The target is a bacterial M23 peptidase.

Target sequence: MLFAALTVATLSLAPAIHAQSGSDRVTAQDVKKETQALITTLKQYTADQRGEALKSAEQALKKLDGRIDELEERVDNNWDRMSAAARQKARANLRTLRQQRNDLAEVYGGFKNSSASAWEQMKKGFSDAYQAMSDAWEKAKGEYESDNK

Starting nanobody, numbered sequentially along its chain: QVQLQESGGGLEQAGDSLRLSCAASGLTFIFDALGWFRQAPGKEREFVAYIRLGTGRTYYTNSVKGRFTISRDNAKNTVYLQMNSLKPEDTAVYYCARVDQDYDYRRNPKADYWGQGTQVTVSS

The two are predicted to dock like this:
């Protein structure tokens, strides 16, 4: 309580309600469900359905990149209110996340260019890398929220 | 190896428009960000704009916001800077660059690869 009752009434209720709208629509549970759905869908595709599988993977990669970008934006918007320790942790976590994103892109390149004889191996490799990236995003988001709420 | 080649610089009058192009090679990731930096005579190199190649999301320095537009053509591995309503203070060597995403690049954009630069001169 910084000042008289007037400041409490104006500061504590209305701004907090509007400040939360729209910024946290995607949850860790949503990402877990989407990841399992993608992996299940990819398991069903044969080499003859390579075009469908690659389209699904590309769409998932674009969504994941958008989520990384959204987390980076949240960190940027909150930066001036963060302690030095929180800033250092957020920077390290985002660096790790970007590296894993880059690793996933390389695996996707191999998946995209795979032969029919390598199809099952490359499909599994992409699915595993996507799961790992999804897990890394969940961890980075969760640690950010834990440290800055 | 990343290689960046700018083109489209030249001499323009204030109020004119100019489009710069950056042909890129050696990019292996759809997650890269490419951008433009500029260096006026006697000044330090400064950020102008960048675009994330995967999402198409753009960022601009305040002095060019509303006048410059960055765009991409991923099929051609090319990024464009459309510069409208040019001013004499836009006179600089313009560099295409890959944005270094290892830290807070949105607040303080840095680059880890640079092109050779293209001269833009705007007379009053």
């Amino acid at each position: 309580m910084l000042f008289a009752a007037l400041t409490v009434a104006t500061l504590s209720l209305a701004p907090a309600i509007h400040a939360q709208s729209g910024s946290d629509r995607v949850t860790a549970q949503d990402v877990k469900k989407e990841t399992q759905a993608l992996i299940t869908t990819l398991k069903q595709y044969t080499a003859d359905q390579r075009g469908e599988a690659l389209k699904s993977a590309e769409q998932a990669l674009k969504k994941l990149d958008g989520r990384i970008d959204e987390l980076e934006e949240r960190v940027d918007n909150n930066w001036d209110r963060m302690s030095a320790a929180a800033r250092q942790k957020a920077r390290a976590n985002l660096r790790t996340l970007r590296q894993q994103r880059n690793d996933l892109a390389e695996v996707y390149g191999g998946f995209k260019n795979s032969s029919a004889s390598a199809w099952e191996q490359m499909k599994k490799g992409f699915s595993d890398a996507y799961q790992a990236m999804s897990d890394a995003w969940e961890k980075a988001k969760g640690e950010y929220e834990s440290d800055n709420k | 190896q990343v290689q960046l080649q700018e083109s489209g610089g030249g001499l323009e009058q204030a109020g004119d428009s100019l489009r710069l192009s950056c042909a890129a090679s050696g990019l292996t990731f759809i997650f890269d960000a490419l951008g433009w930096f500029r260096q006026a005579p006697g000044k330090e190199r400064e950020f102008v704009a960048y675009i994330r190649l995967g999402t198409g999301r753009t960022y601009y320095t305040n002095s060019v916001k509303g006048r410059f537009t960055i765009s991409r053509d991923n099929a051609k591995n090319t990024v464009y800077l459309q510069m409208n309503s040019l001013k004499p203070e836009d006179t600089a060597v313009y560099y295409c660059a890959r944005v270094d995403q290892d830290y807070d690049y949105r607040r303080n954009p840095k680059a880890d690869y640079w092109g050779q630069g293209t001269q833009v001169t705007v007379s009053s």

All structures and binding changes here are computed predictions, not measurements.

## Step 1

In the binder's CDR3, R106 forms a salt bridge with target D69 and rests against E72 and E73, while D112 has no steady contact. Do R106→P and D112→A damage the interface?

Result: No, predicted binding holds. P106 only grazes target R98, and salt bridges are lost without evident cost, which the contacts do not explain. The starting design remains the reference, meaning the best so far.

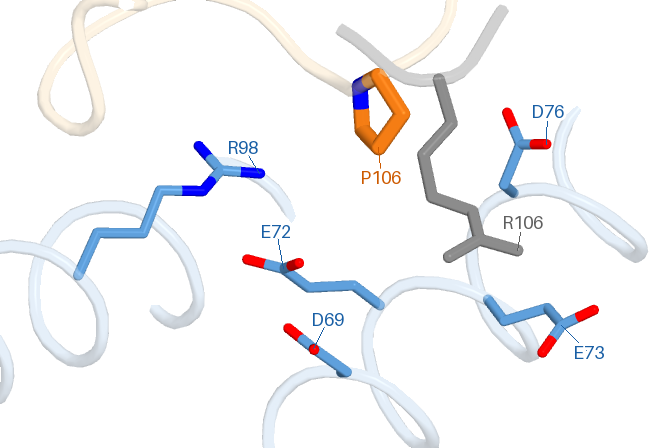
R106→P near target D69, E72 and E73, with the old side chain gray, the new one orange and target residues blue. In every panel, a dashed line is a polar contact in that particular model; the description keeps to bonds found in a majority of the models.

## Step 2

Binder F31 in CDR1 lies against target D65, R101 and A105, while Y103 in CDR3 brushes R91 and R98. Do F31→E and Y103→Q favour binding or disfavour it?

Result: They are predicted to disfavour it and are dropped. No reliable pose emerges, but losing both aromatic rings may remove useful packing.

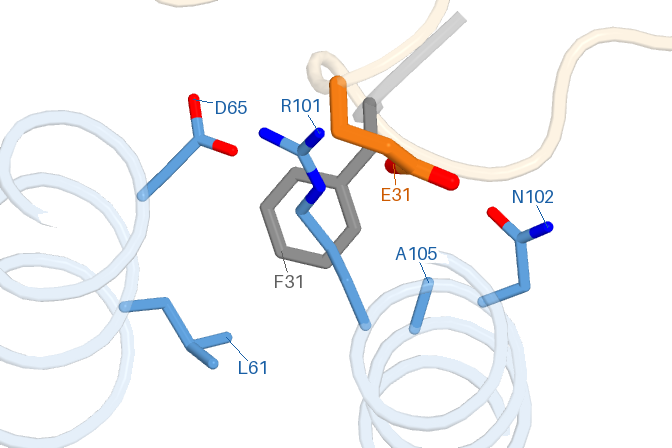
F31→E near target D65, R101 and A105.

## Step 3

Binder R52 in CDR2 forms salt bridges with target D65, D69 and E72, and F31 sits as before. F31→E with R52→D: keep or toss?

Result: Toss; predicted binding worsens. The pose is uncertain, though new carboxylates near this acidic patch would plausibly be repelled.

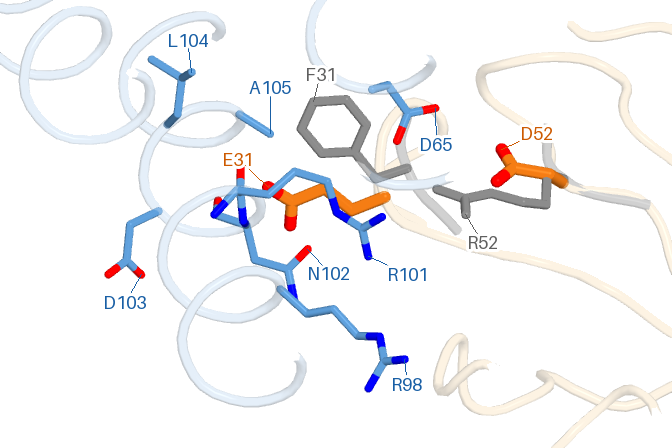
R52→D and F31→E, laid onto the reference pose, near target D65, R98 and R101.

## Step 4

In CDR3, binder Q101 has a backbone hydrogen bond with target R98, while R107 touches D76 and W79 and pairs with D80. Following Q101→M and R107→I, how does the binder compare with the reference?

Result: It is predicted to bind worse, so the reference stands. The complex cannot be modelled reliably, but greasy side chains may suit these charged surroundings poorly.

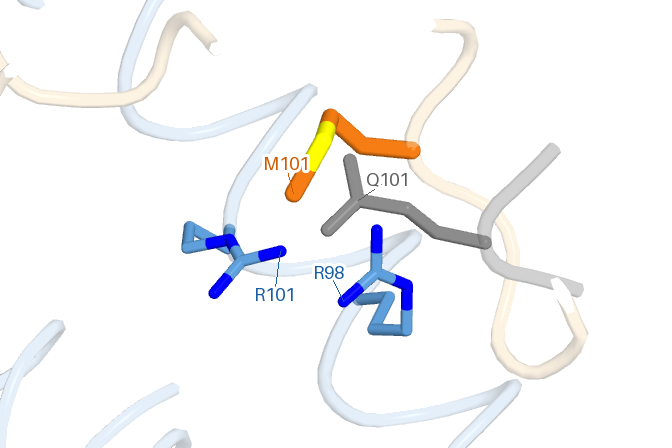
Q101→M near target R98 and R101.

## Step 5

Binder T55 in CDR2 touches target D65, and D100 in CDR3 has no lasting contact. What do T55→I and D100→L do to affinity?

Result: They raise predicted affinity, and this becomes the reference. I55 spreads across target D65, G66 and D69, probably filling the space that glycine leaves on the helix. L100 makes no steady contact but could contribute indirectly.

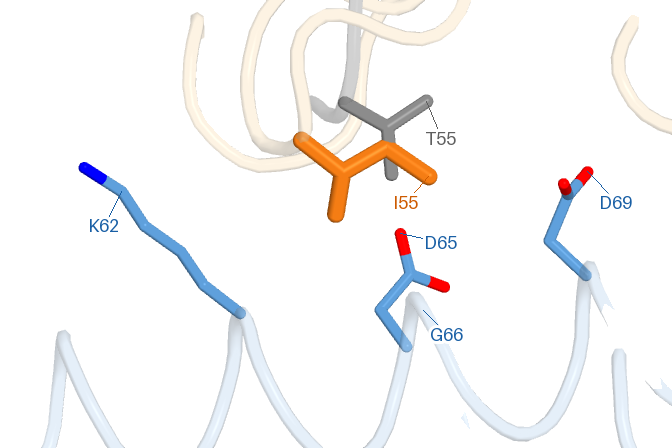
T55→I near target D65, G66 and D69.

## Step 6

Binder G54 in CDR2 grazes target K62, and R107 now leans on D76. Do G54→E and R107→N damage the interface?

Result: Yes, binding likely suffers, and both are discarded. E54 gains no salt bridge with target K62, and N107 loses hold of D76. The shorter, neutral asparagine probably complements that acid less well.

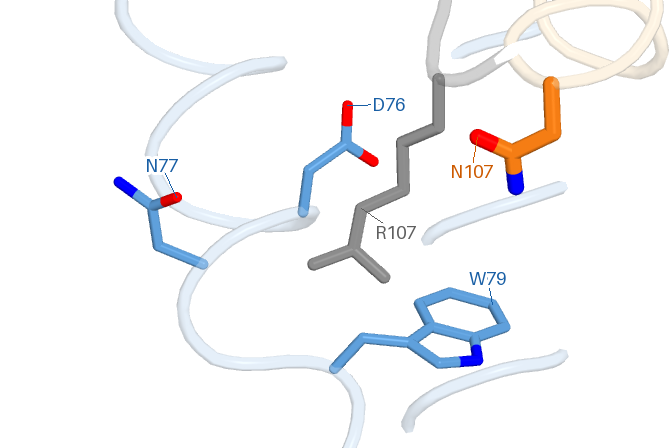
R107→N near target D76, N77 and W79.

## Step 7

Binder F31 now touches target L61, R101 and A105, and R52 pairs with D65 and D69. Do F31→Q and R52→N favour binding or disfavour it?

Result: They strongly disfavour it in the prediction and are rejected. No dependable pose is found. The amides presumably replace neither the ring's packing nor the arginine's charge.

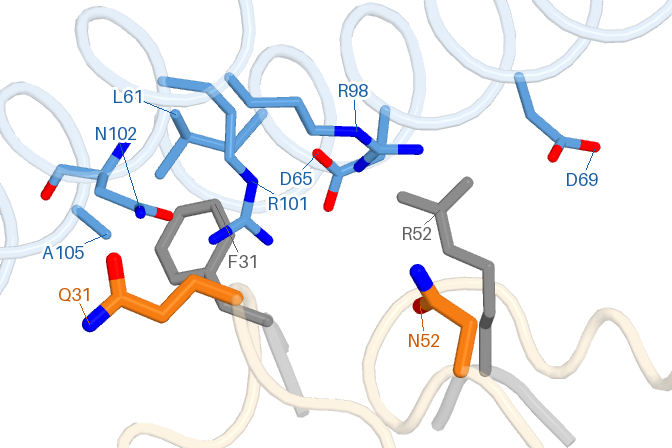
F31→Q and R52→N near target L61, D65, D69 and A105.

## Step 8

Binder F31 has those same contacts, and Y59 in CDR2 hydrogen-bonds to target D69. F31→L with Y59→E: keep or toss?

Result: Keep; predicted binding improves greatly, giving a new reference. L31 nestles against target L61, A105 and Y108 and retains a backbone hydrogen bond with R101. Binder T28 also reaches Y108, while E59 has no steady partner. Leucine may fit this hydrophobic patch better, though its share of the gain is not isolated.

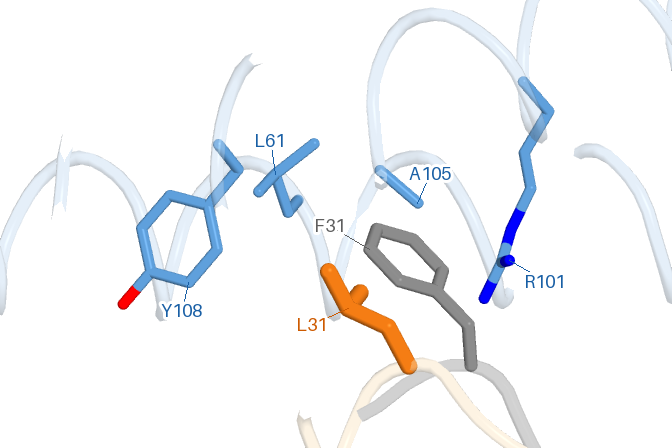
F31→L near target L61, R101, A105 and Y108.

## Step 9

Binder Y103 now lies against target E72, R91 and L94 and hydrogen-bonds to D76, while G54 skims K62. Following G54→A and Y103→K, how does the binder compare with the reference?

Result: It is predicted to bind far worse and is set aside. A54 meets target D65, but K103 only brushes R91 and R98. Lysine probably loses the ring's packing while bringing positive charge toward arginines.

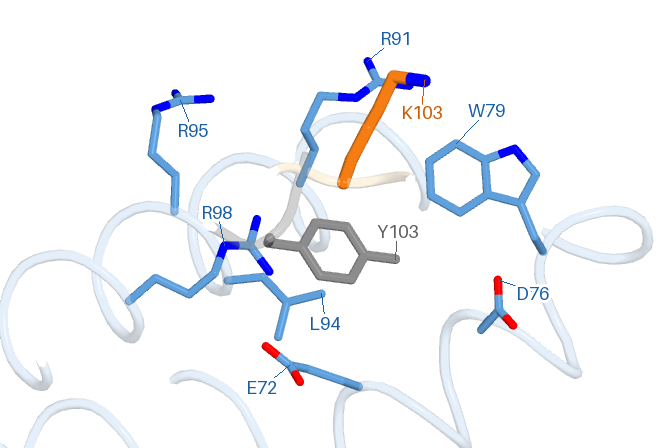
Y103→K near target E72, D76, R91, L94 and R98.

## Step 10

Binder D104 in CDR3 forms salt bridges with target R91 and R95, and G54 lightly touches K62. What do G54→Y and D104→N do to affinity?

Result: They lower predicted affinity sharply, so neither stays. Y54 touches target K62 and hydrogen-bonds to E58, but N104 loses the salt bridges, and binder L31 leaves L61 and Y108. Both the lost charge and the added bulk could be responsible.

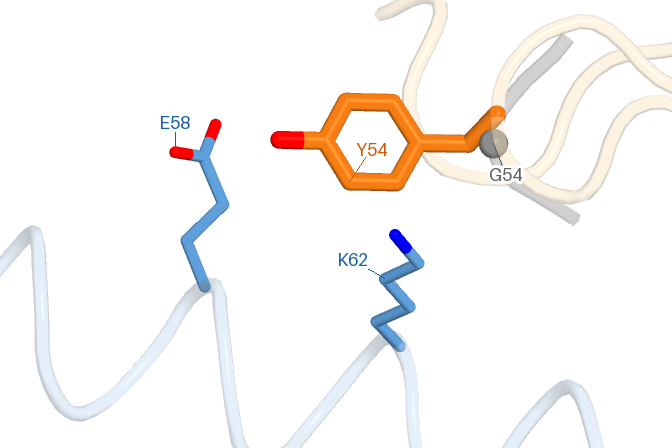
G54→Y near target E58 and K62.

## Step 11

Binder R52 pairs with target D69 and E72, as does R106, which also reaches D76. Do R52→G and R106→P damage the interface?

Result: Yes, binding likely suffers badly, and the reference is unchanged. No trustworthy pose remains. P106 was tolerated in step 1, which casts suspicion on losing R52, although R106 has since gained partners.

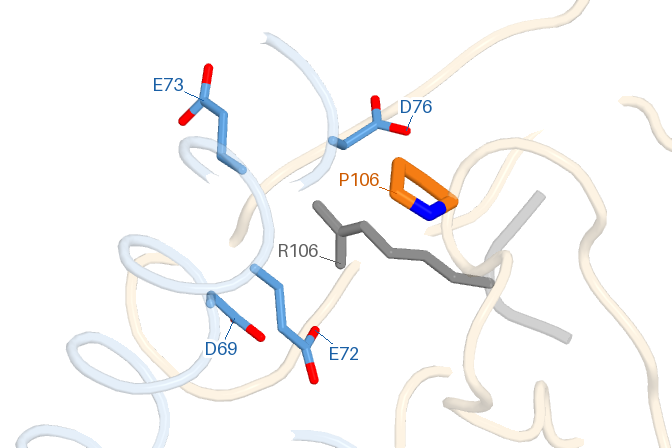
R106→P near target D69, E72, E73 and D76.

## Step 12

Binder L31 contacts target L61, A105 and Y108, while R57 in CDR2 forms salt bridges with D69 and E73. Do L31→R and R57→K favour binding or disfavour it?

Result: They are predicted to disfavour it heavily and are not kept. K57 preserves the salt bridges, whereas R31 leaves the hydrophobic patch for target N102. That suggests a long, charged side chain fits position 31 poorly.

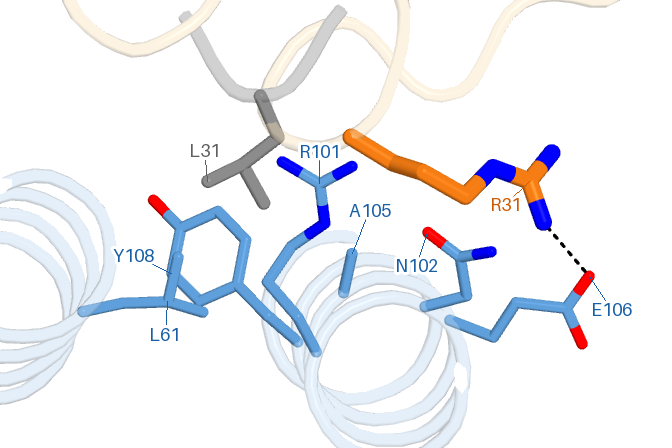
L31→R near target L61, N102, A105 and Y108.

## Step 13

Binder R57 pairs with target D69 and E73, and Y103 touches E72, R91 and L94 and hydrogen-bonds to D76. R57→I with Y103→F: keep or toss?

Result: Toss; predicted binding is much worse. I57 hardly reaches target D69, and F103 retains only R91. The missing charge and hydroxyl probably both remove polar anchors.

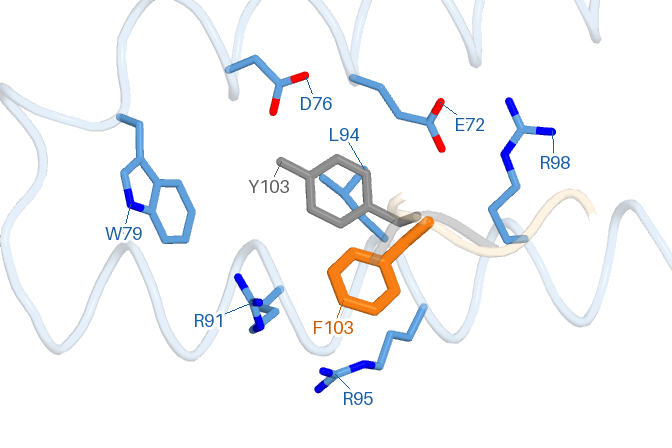
Y103→F near target E72, D76, R91 and L94.

## Step 14

Binder I55 covers target D65, G66 and D69, beside R57 and its salt bridges. Following I55→V and R57→L, how does the binder compare with the reference?

Result: It is expected to bind worse and is dropped. V55 touches only target D65, and L57 rests on D69 without ion pairing. Reduced reach and lost charge may each count.

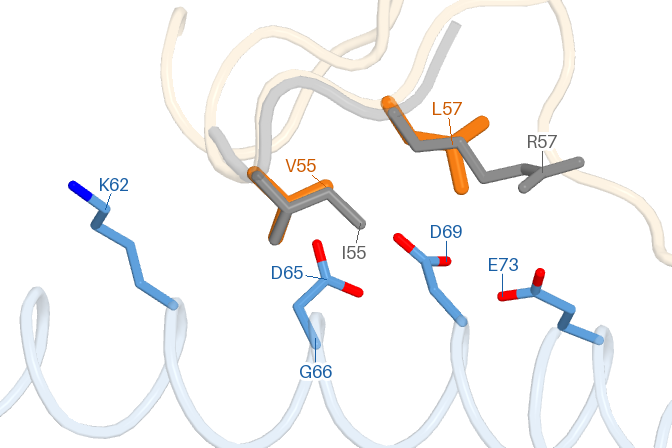
I55→V and R57→L near target D65, G66, D69 and E73.

## Step 15

Binder I55 spans target D65, G66 and D69, while L100 has no stable contact. What do I55→T and L100→D do to affinity?

Result: They lower predicted affinity greatly, so the substitutions from step 5 stay. T55 touches target D65 and hydrogen-bonds to D69 but loses G66, and D100 finds no partner. The pose shifts, suggesting that I55, L100 or both help seat the binder.

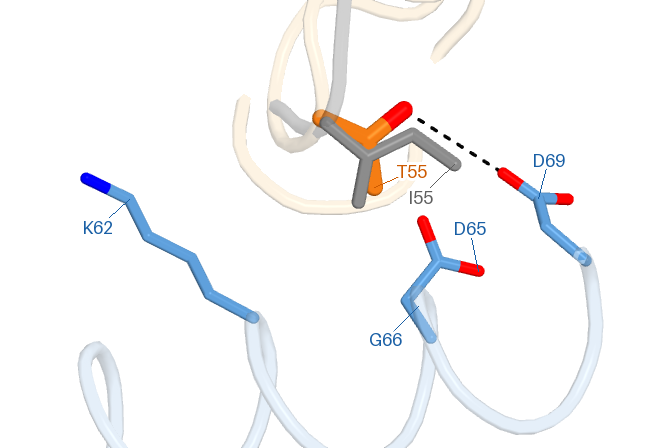
I55→T near target D65, G66 and D69.

## Step 16

Binder D104 pairs with target R91 and R95, and R107 with D76. Do D104→R and R107→S damage the interface?

Result: Yes, predicted binding falls steeply, and both are rejected. R104 sits near target R95 and R98, and S107 has no steady contact. Attraction has probably given way to repulsion at position 104.

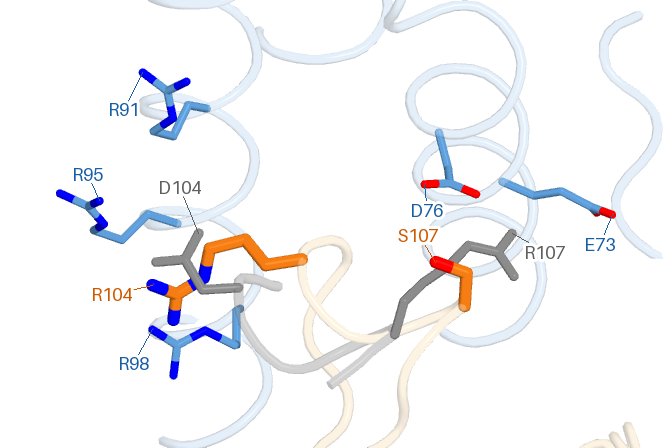
D104→R and R107→S near target D76, R91, R95 and R98.

## Step 17

Binder I30 in CDR1 touches target E58, and I55 lies over D65, G66 and D69. Do I30→N and I55→A favour binding or disfavour it?

Result: They markedly disfavour predicted binding, and the reference holds. N30 touches target K62 instead, A55 only skims its former partners, and binder R57 loses its salt bridge with D69. Alanine seems too small here, though N30 may share the blame.

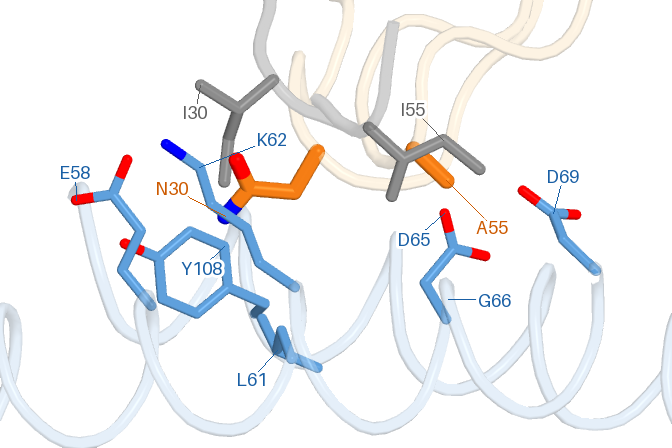
I55→A and I30→N near target E58, K62, D65, G66 and D69.

## Step 18

Binder L31 sits against target L61, A105 and Y108, and G54 grazes K62. L31→T with G54→S: keep or toss?

Result: Keep; predicted binding improves, making this the reference. T31 preserves leucine's contacts, including the backbone hydrogen bond with target R101, while S54 touches and hydrogen-bonds to D65. That new bond is a plausible source of the gain, though neither substitution is tested alone.

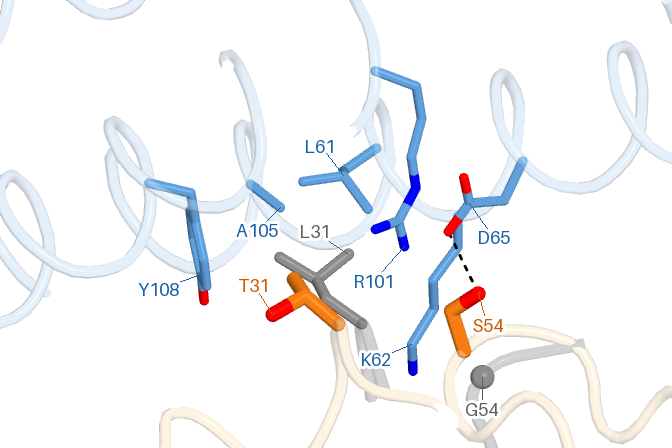
L31→T and G54→S near target L61, D65, A105 and Y108.

## What the target wants

The best design overall comes from step 18 and is predicted to bind far better than the start. It carries F31→T, G54→S, T55→I, Y59→E and D100→L.

Final sequence: QVQLQESGGGLEQAGDSLRLSCAASGLTFITDALGWFRQAPGKEREFVAYIRLSIGRTEYTNSVKGRFTISRDNAKNTVYLQMNSLKPEDTAVYYCARVLQDYDYRRNPKADYWGQGTQVTVSS

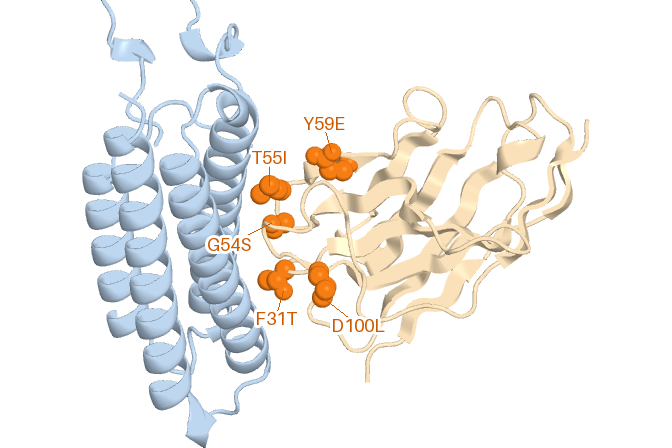
The final complex, with the target pale blue, the binder pale orange and side chains that differ from the start as orange spheres.

Because substitutions came in pairs, individual preferences are inferences. The predictions favour positive charge facing the target's acidic helical stripe of D69, E72, E73 and D76, supplied by binder R52, R57, R106 and R107, although R106 was dispensable early on. Target R91 and R95 call for an acid at binder position 104, and tyrosine at 103 offers both packing and a hydrogen bond to target D76.

At binder position 31, the predictions favour a compact, uncharged leucine or threonine against target L61, A105 and Y108. They also favour serine at 54 beside target D65, and isoleucine at 55 over G66. E59 and L100 arrived with predicted gains but have no steady contacts.

The predictions argue against charged or amide side chains at binder position 31, bulky or acidic ones at 54, and smaller ones at 55. They also discourage removing the charge at 52, 57, 104 or 107, or replacing the tyrosine at 103.